Biochemist: Which surface of the target does this binder cover? The target is archaeal translation initiation factor 1A 2: MANYRSTIRHRNSGSRKSVSGDTHEVTRVRTPQKDRNEVLATVLNLLGSKRVTLQCMDGVVRMGRIPGSKKKRMWIREGDIVIANPWEIQDSKADVTWKYTRPQVEWLERKGYLN

The starting design is a 78-residue minibinder: SAEEEDRRMHERLMRGFRRLVRLEFAAARRRQGPLSEAQKAAIRRRAWRAYAPLQRALLRRAGFDAVADALRPPFGDQ

The predicted pose of the binder on its target:
Amino acid sequence: MANYRSTIRHRNSGSRKSVSGDTHEVTRVRTPQKDRNEVLATVLNLLGSKRVTLQCMDGVVRMGRIPGSKKKRMWIREGDIVIANPWEIQDSKADVTWKYTRPQVEWLERKGYLN
Amino acid sequence: SAEEEDRRMHERLMRGFRRLVRLEFAAARRRQGPLSEAQKAAIRRRAWRAYAPLQRALLRRAGFDAVADALRPPFGDQ
Repeated sequence: MANYRSTIRHRNSGSRKSVSGDTHEVTRVRTPQKDRNEVLATVLNLLGSKRVTLQCMDGVVRMGRIPGSKKKRMWIREGDIVIANPWEIQDSKADVTWKYTRPQVEWLERKGYLN
Repeated sequence: SAEEEDRRMHERLMRGFRRLVRLEFAAARRRQGPLSEAQKAAIRRRAWRAYAPLQRALLRRAGFDAVADALRPPFGDQ
């Protein structure tokens, strides 16, 4: 039914009660919204001046722009997983609108969002 | 020095290309299982064709024209 089985690996198989605190926090992971033209992407390199090269899950390599943060900065590193929003007129460019933490990336992997 | 900056930029770009190739290999293995050497070579060539023009454009914008001019695939063409 669901594309993932959240309980087969972690259901009481051989243990009394699993700690689910990390799982709860990870289950609120933002996912890309197709109707808002969002795609997942991997950061390939940083080119300075808030520009990054992205391998997007739709197969397109794009130049990503990191919008200025008013209060917080995205601490983007090579290998990070992000949400990108390709520009309507220049599909080779995108804005980076979200950065995932390591536990969130692991959640995405388990659920099949990263293939 | 200018030469040292060029070398560091080149290394950064090659690191990014190798990451792209690893991602493409992983995606291809998920679709079709183990990859032959011919399939890997084809993936590397396609990846470079997608990656290099964008990098040359960004390098020239950033003032690294010499790096852009010297950029070569890190593998043979066959």

Structural biologist: Two binder helices lie across the target's β-strands, where hydrophobic Leu44, Leu47, Val61 and Met63 sit among polar and charged residues. The structures and binding changes all come from a computational model, and none is measured.

Biochemist: Is the interaction likely to be reinforced by Leu23→Asp, in the binder's first helix?

Structural biologist: No, it is likely to be severely undermined. Leu23 rests against the target's Thr42 and Gln55, and with aspartate there is no reliable predicted placement. A short, charged side chain probably covers that patch poorly.

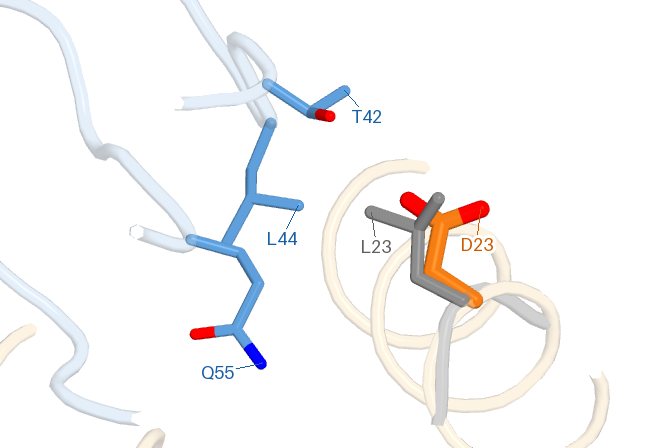
Leu23→Asp laid onto the earlier pose, with the old side chain gray, the new one orange and target Thr42, Leu44 and Gln55 blue. Throughout, dashed lines are the polar contacts of just the one model drawn; the text counts only contacts that most of the models share.

Biochemist: Does Leu23→Glu reduce the binder's hold?

Structural biologist: Yes, the predicted hold is greatly reduced, again without a trustworthy pose. The extra methylene is no rescue, which suggests that the trouble lies in replacing hydrocarbon with a carboxylate, a group that is costly to strip of water.

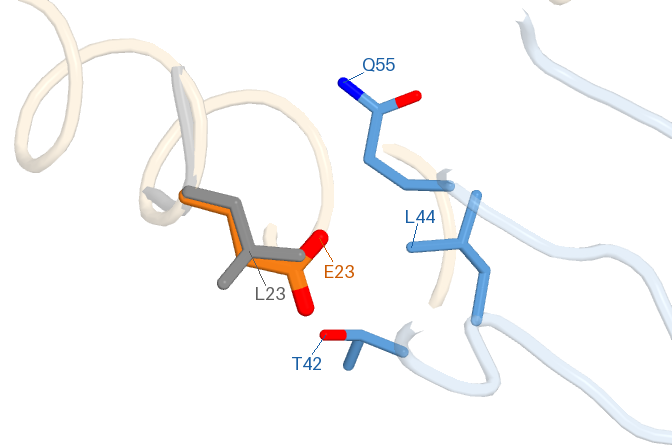
Leu23→Glu laid onto the earlier pose, beside target Thr42, Leu44 and Gln55.

Biochemist: Is the Leu54→Val variant, altered in the second helix, a poorer binder than the start?

Structural biologist: No, it is predicted to be far better, and becomes the current lead. Leucine touches the target's Val61, Arg62 and Met63, while valine keeps only Met63. However, binder Met9, Gln55 and Leu58 gain packing against target Leu47, Thr53 and Arg51, respectively. Valine may let the helices settle more favorably.

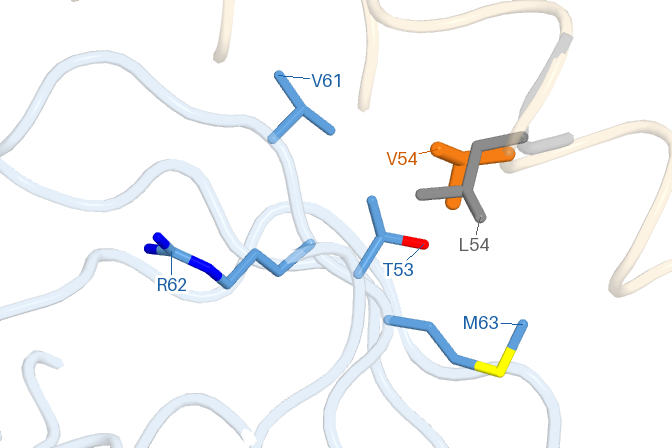
Leu54→Val with target Thr53, Val61, Arg62 and Met63.

Biochemist: Is the Ala50→Arg version a better binder than the current lead?

Structural biologist: No, they are computed to be on par, so alanine stays. This second-helix position touches target Val61 either way. Arginine adds hydrogen bonds to the target's Gln55 and Gly59 backbone, and binder Arg19 regains packing against target Glu78, but these additions bring no evident benefit.

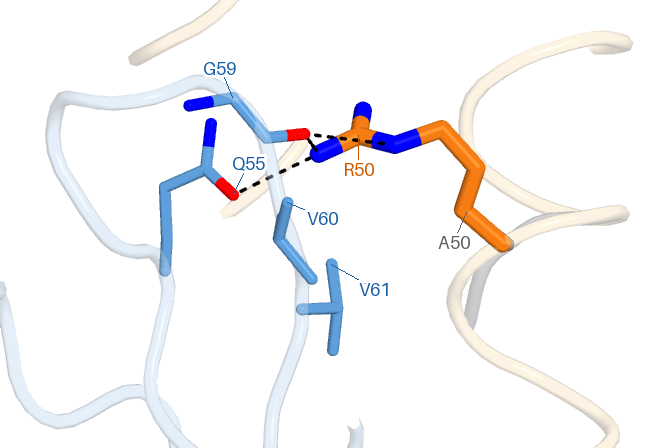
Ala50→Arg with target Gln55, Gly59 and Val61.

Biochemist: Is Val54→Tyr likely to reinforce the interaction?

Structural biologist: No, it is expected to undermine it badly. Valine sits against target Met63, whereas the tyrosine variant cannot be placed with confidence. A bulky, rigid ring may be more than this spot can accommodate.

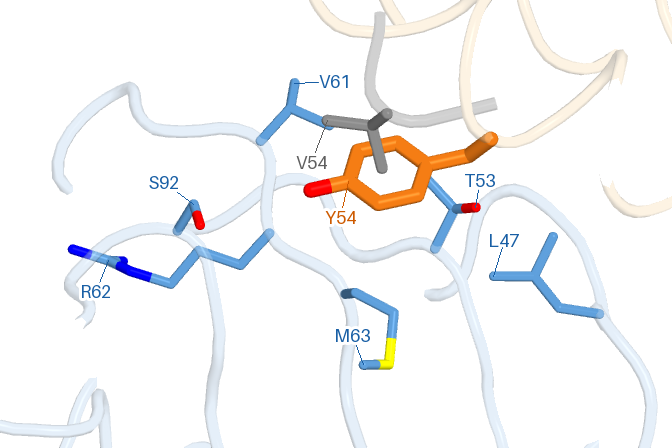
Val54→Tyr with target Thr53, Val61, Arg62 and Met63.

Biochemist: Does Gly16→Ala, in the first helix, loosen the hold?

Structural biologist: Yes, the modelled hold is much weaker. Glycine just grazes the target's Leu44 and Asn45, and the alanine variant has no dependable pose. Alanine usually suits a helix better, but here its methyl group may obstruct a close approach.

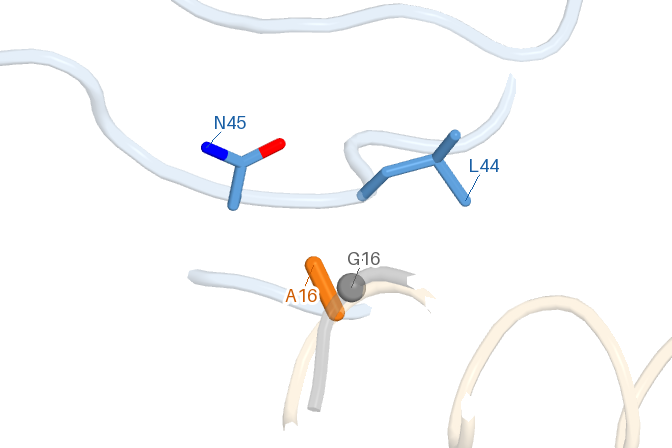
Gly16→Ala with target Leu44 and Asn45.

Biochemist: Is the Ala57→Glu variant a poorer binder than the current lead?

Structural biologist: No, it is predicted to bind better, and Glu57 joins Val54 in the current lead. Alanine at this second-helix position makes no consistent contact. Glutamate reaches target Met63 and forms a salt bridge with target Lys93, so both its length and its charge plausibly help.

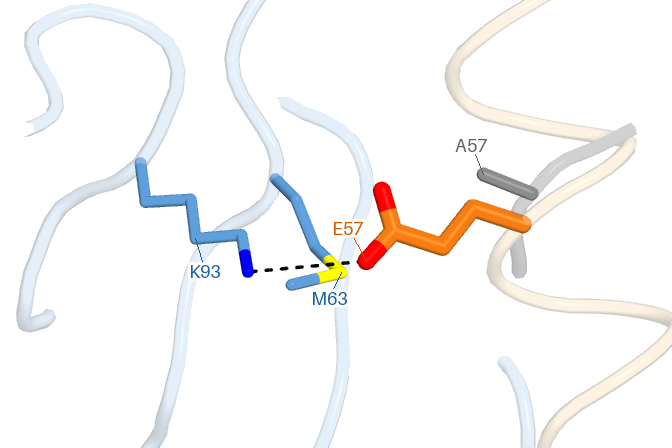
Ala57→Glu with target Met63 and Lys93.

Biochemist: Does Arg61→Glu, a turn further along, make a better binder?

Structural biologist: No, the predictions are about level, and arginine stays. Arg61 lies near two like charges, the target's Arg51 and Lys93. Glutamate pairs with Lys93, but binder Glu57 loses its packing against target Met63, which may offset the gain.

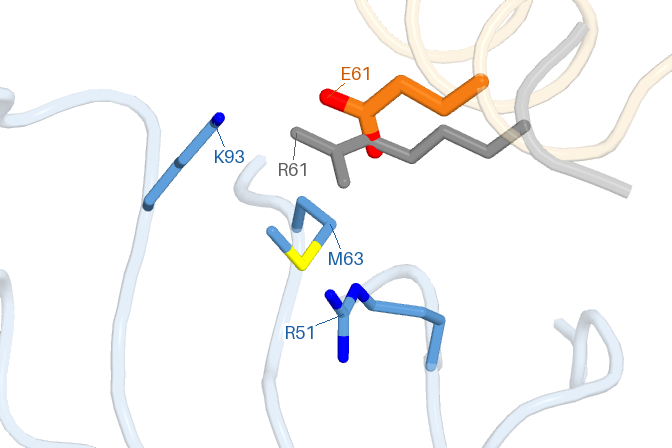
Arg61→Glu with target Arg51, Met63 and Lys93.

Biochemist: With Glu57 in place, is the interaction likely to be reinforced by Gly16→Ala?

Structural biologist: No, it is again likely to be heavily undermined. In this trial alanine does press against the target's Leu44 and Asn45. However, binder Tyr51 loses its hydrogen bond to Asn45, and binder Arg19 loses contact with target Gly79. That fits the idea of a methyl group wedging the surfaces apart.

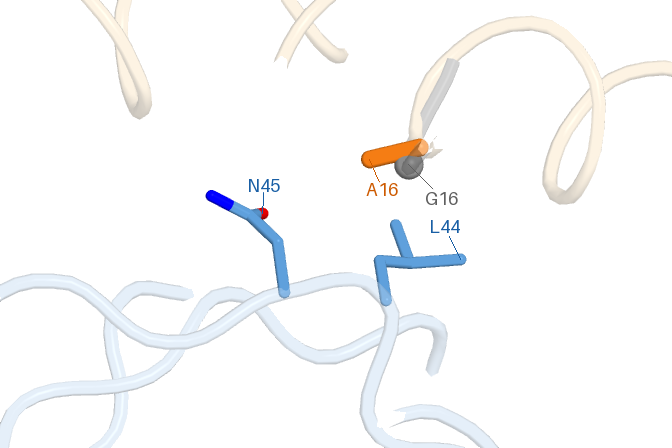
Gly16→Ala beside target Leu44 and Asn45.

Biochemist: Does Leu59→Glu, in the second helix, reduce the hold?

Structural biologist: Yes, the predicted hold drops sharply, and no convincing pose emerges. Leu59 has no steady target contact in the current lead, so the contacts do not explain this. The leucine might support the binder's own fold.

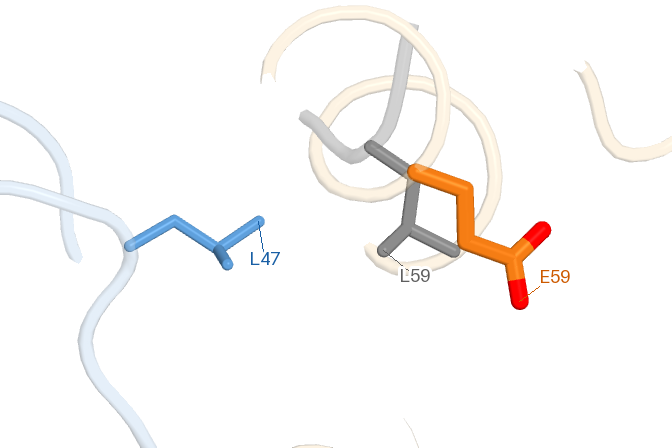
Leu59→Glu laid onto the earlier pose, near target Leu47.

Biochemist: Is the Leu23→Arg variant a poorer binder?

Structural biologist: Yes, it is computed to be far poorer. Arginine keeps leucine's packing against the target's Thr42 and Gln55 and hydrogen-bonds to both, while binder Val54 gains contact with target Val61. With either charge faring badly here, I infer that the new bonds cannot repay the cost of partly burying a charged group.

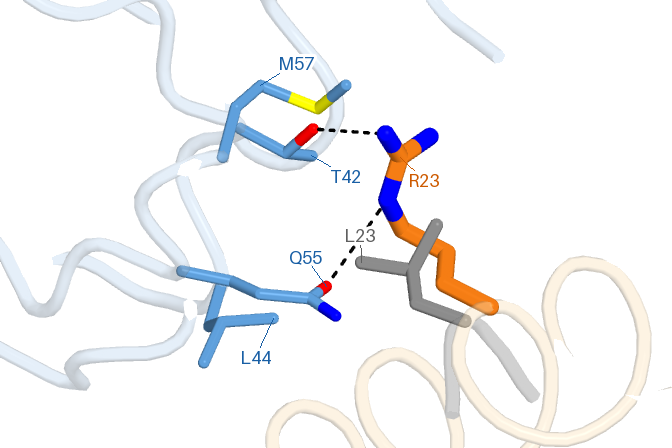
Leu23→Arg with target Thr42, Leu44, Gln55 and Met57.

Biochemist: Is the Arg19→Ala version better than the current lead?

Structural biologist: No, it is expected to bind much more poorly. Arg19 extends from the first helix over the target's Leu44 and Gly79, and with alanine the binder's placement becomes uncertain. Arginine's long side chain probably supplies packing that a methyl group cannot.

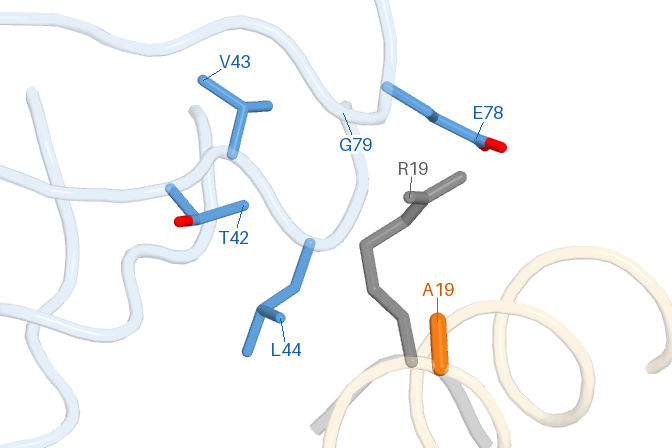
Arg19→Ala laid onto the earlier pose, with target Leu44, Glu78 and Gly79.

Biochemist: Is Glu57→Arg likely to strengthen the interaction?

Structural biologist: No, it is likely to weaken it greatly. The salt bridge to target Lys93 and the packing against target Met63 both disappear, and arginine only brushes target Ser92. Placing a positive charge near that lysine probably adds repulsion as well.

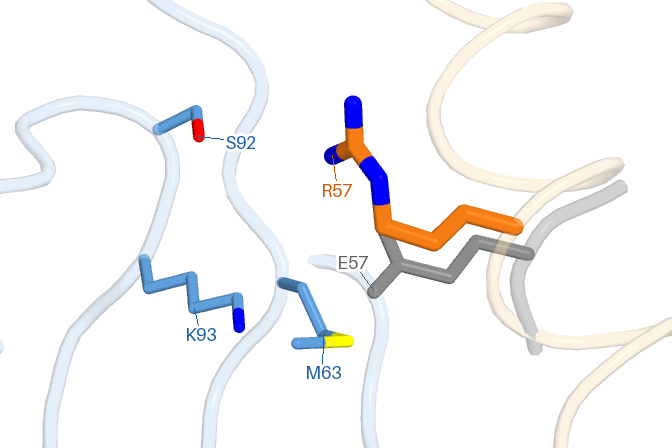
Glu57→Arg with target Met63, Ser92 and Lys93.

Biochemist: Does Leu58→Ala reduce how well the binder holds on?

Structural biologist: No, the modelled hold is essentially unaffected, and the current lead keeps leucine. From the second helix, Leu58 touches the target's Leu47, Arg51 and Met63. Alanine retains only Leu47, which binder Met9 no longer reaches. Those lost contacts apparently contribute little overall.

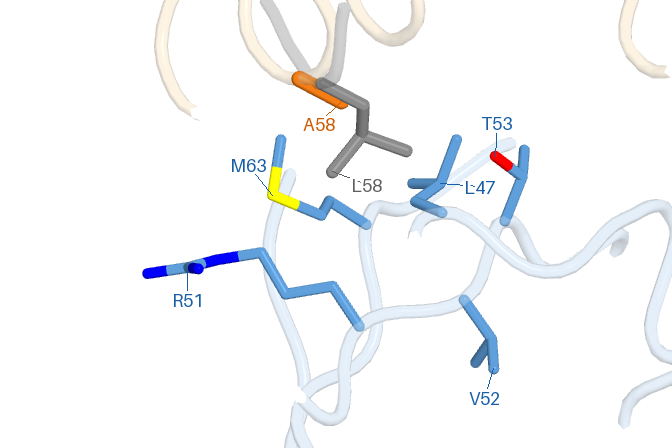
Leu58→Ala with target Leu47, Arg51 and Met63.

Biochemist: Is the Ala50→Ile variant a poorer binder than the current lead?

Structural biologist: Yes, far poorer in the prediction. Both residues touch target Val61, so the contacts offer no explanation. Since arginine is tolerated, size alone is an unlikely cause, but isoleucine's branching next to the backbone may fit awkwardly.

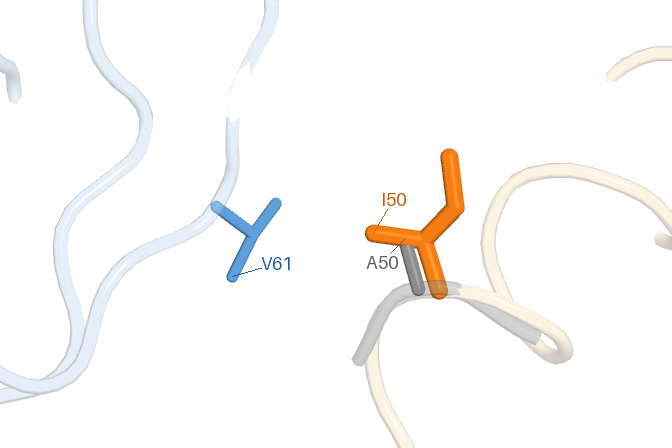
Ala50→Ile with target Val61.

Biochemist: Does Leu13→Val, in the first helix, give a better binder?

Structural biologist: Yes, it is predicted to be better, and the substitution enters the current lead. Leucine only skims target Asn45, whereas valine nestles against target Leu47. Pairing two hydrophobic side chains is a plausible source of the gain.

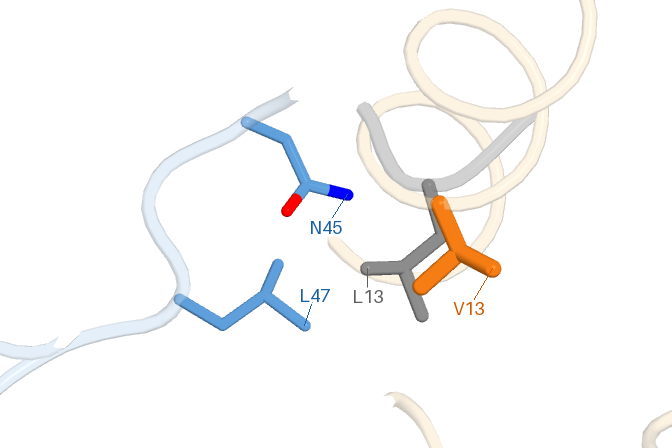
Leu13→Val with target Asn45 and Leu47.

Biochemist: Is the interaction likely to be reinforced by Val54→Met?

Structural biologist: No, it is likely left about as it is, so valine remains. Methionine adds the target's Val61 and Arg62 to the Met63 contact, and binder Arg30 gains a hydrogen bond to the backbone of target Asn115. In exchange, binder Ala50 leaves Val61, and binder Glu57 loses its bridge to target Lys93. These changes may cancel out.

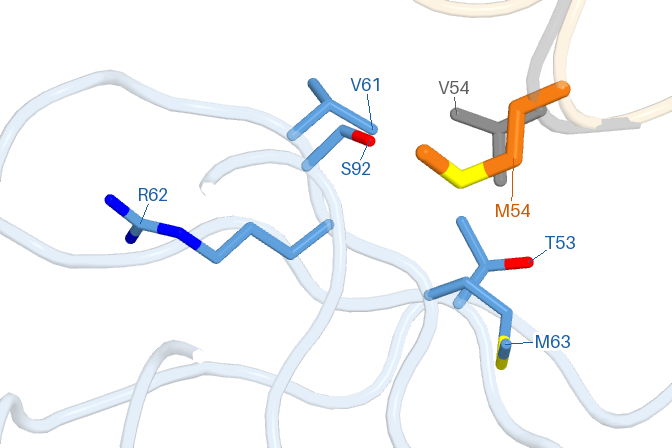
Val54→Met with target Val61, Arg62 and Met63.

Biochemist: Does Gln55→Gly, in the binder's second helix, lessen its hold?

Structural biologist: Yes, the computed hold is reduced. Glutamine hydrogen-bonds to the target's Asn45 and Thr53, while glycine scarcely reaches target Leu47. Binder Val54 and Leu58 gain packing against Thr53, and Val54 against target Val61, apparently too little to replace those bonds. Glycine may also destabilize the helix.

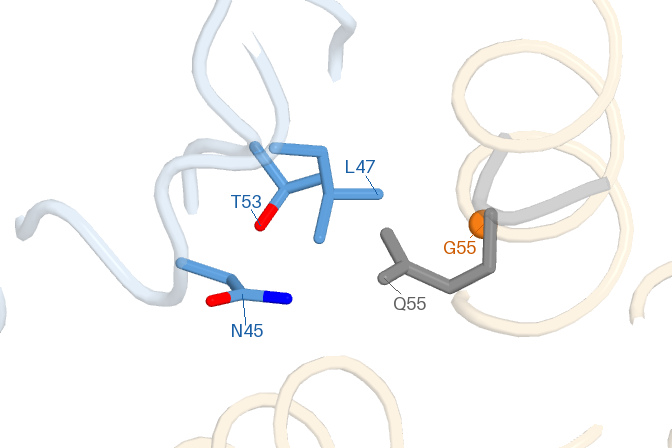
Binder Gln55→Gly with target Asn45, Leu47 and Thr53.

Biochemist: Now that Val13 is present, is the Arg61→Glu variant a poorer binder?

Structural biologist: No, it is predicted to be roughly equivalent, and arginine is kept. Glutamate replaces the like-charge pairing with a salt bridge, this time to target Arg51, while binder Leu59 loses a contact it now has with target Leu47. Matching charges here again brings no clear advantage.

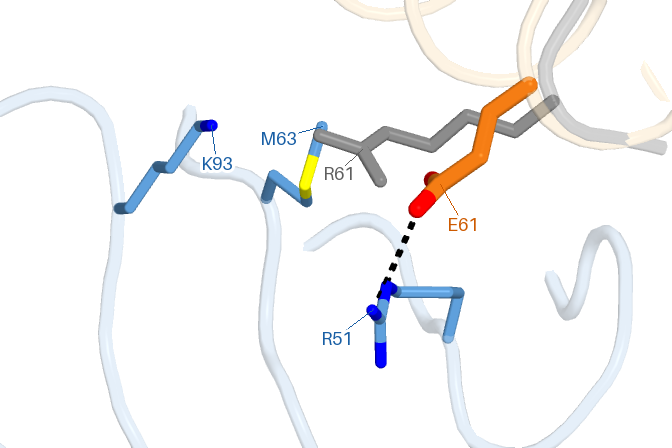
Arg61→Glu beside target Arg51, Met63 and Lys93.

Biochemist: Which design ranks highest overall?

Structural biologist: The one carrying Leu13→Val, Leu54→Val and Ala57→Glu, which has a confidently modelled interface and is predicted to bind far better than the start: SAEEEDRRMHERVMRGFRRLVRLEFAAARRRQGPLSEAQKAAIRRRAWRAYAPVQRELLRRAGFDAVADALRPPFGDQ

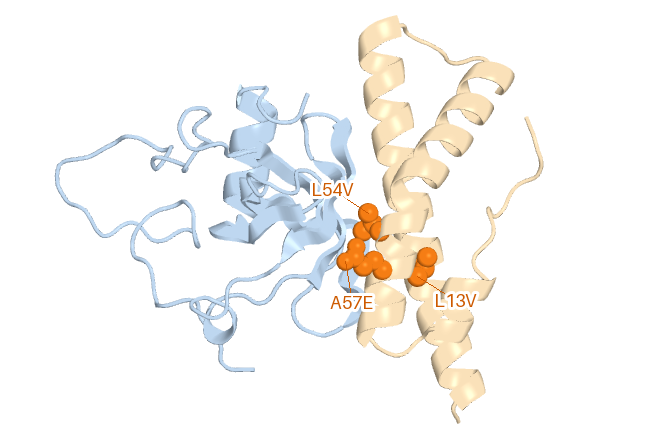
The final complex, with the target pale blue, the binder pale orange and the side chains that differ from the start as orange spheres.

Biochemist: So what does this target want from a binder?

Structural biologist: On the binder's first helix, the predictions favor valine at 13 against target Leu47, tiny glycine at 16, long Arg19 across target Leu44 and Gly79, and nonpolar Leu23 over target Thr42 and Gln55. On the second, they favor valine or flexible methionine at 54 against target Met63, glutamine at 55 bonding to target Asn45 and Thr53, and glutamate at 57 near target Lys93. Binder Leu20 and Tyr51 also cover target Leu44, though no trial tests them.

The predictions disfavor charge at binder position 23, alanine at 16 or 19, isoleucine at 50, leucine or tyrosine at 54, glycine at 55, arginine at 57 and glutamate at 59. Positions 58 and 61 appear more forgiving. Overall, they favor close hydrophobic fit with well-placed polar partners, and an added contact alone is no assurance of better predicted binding.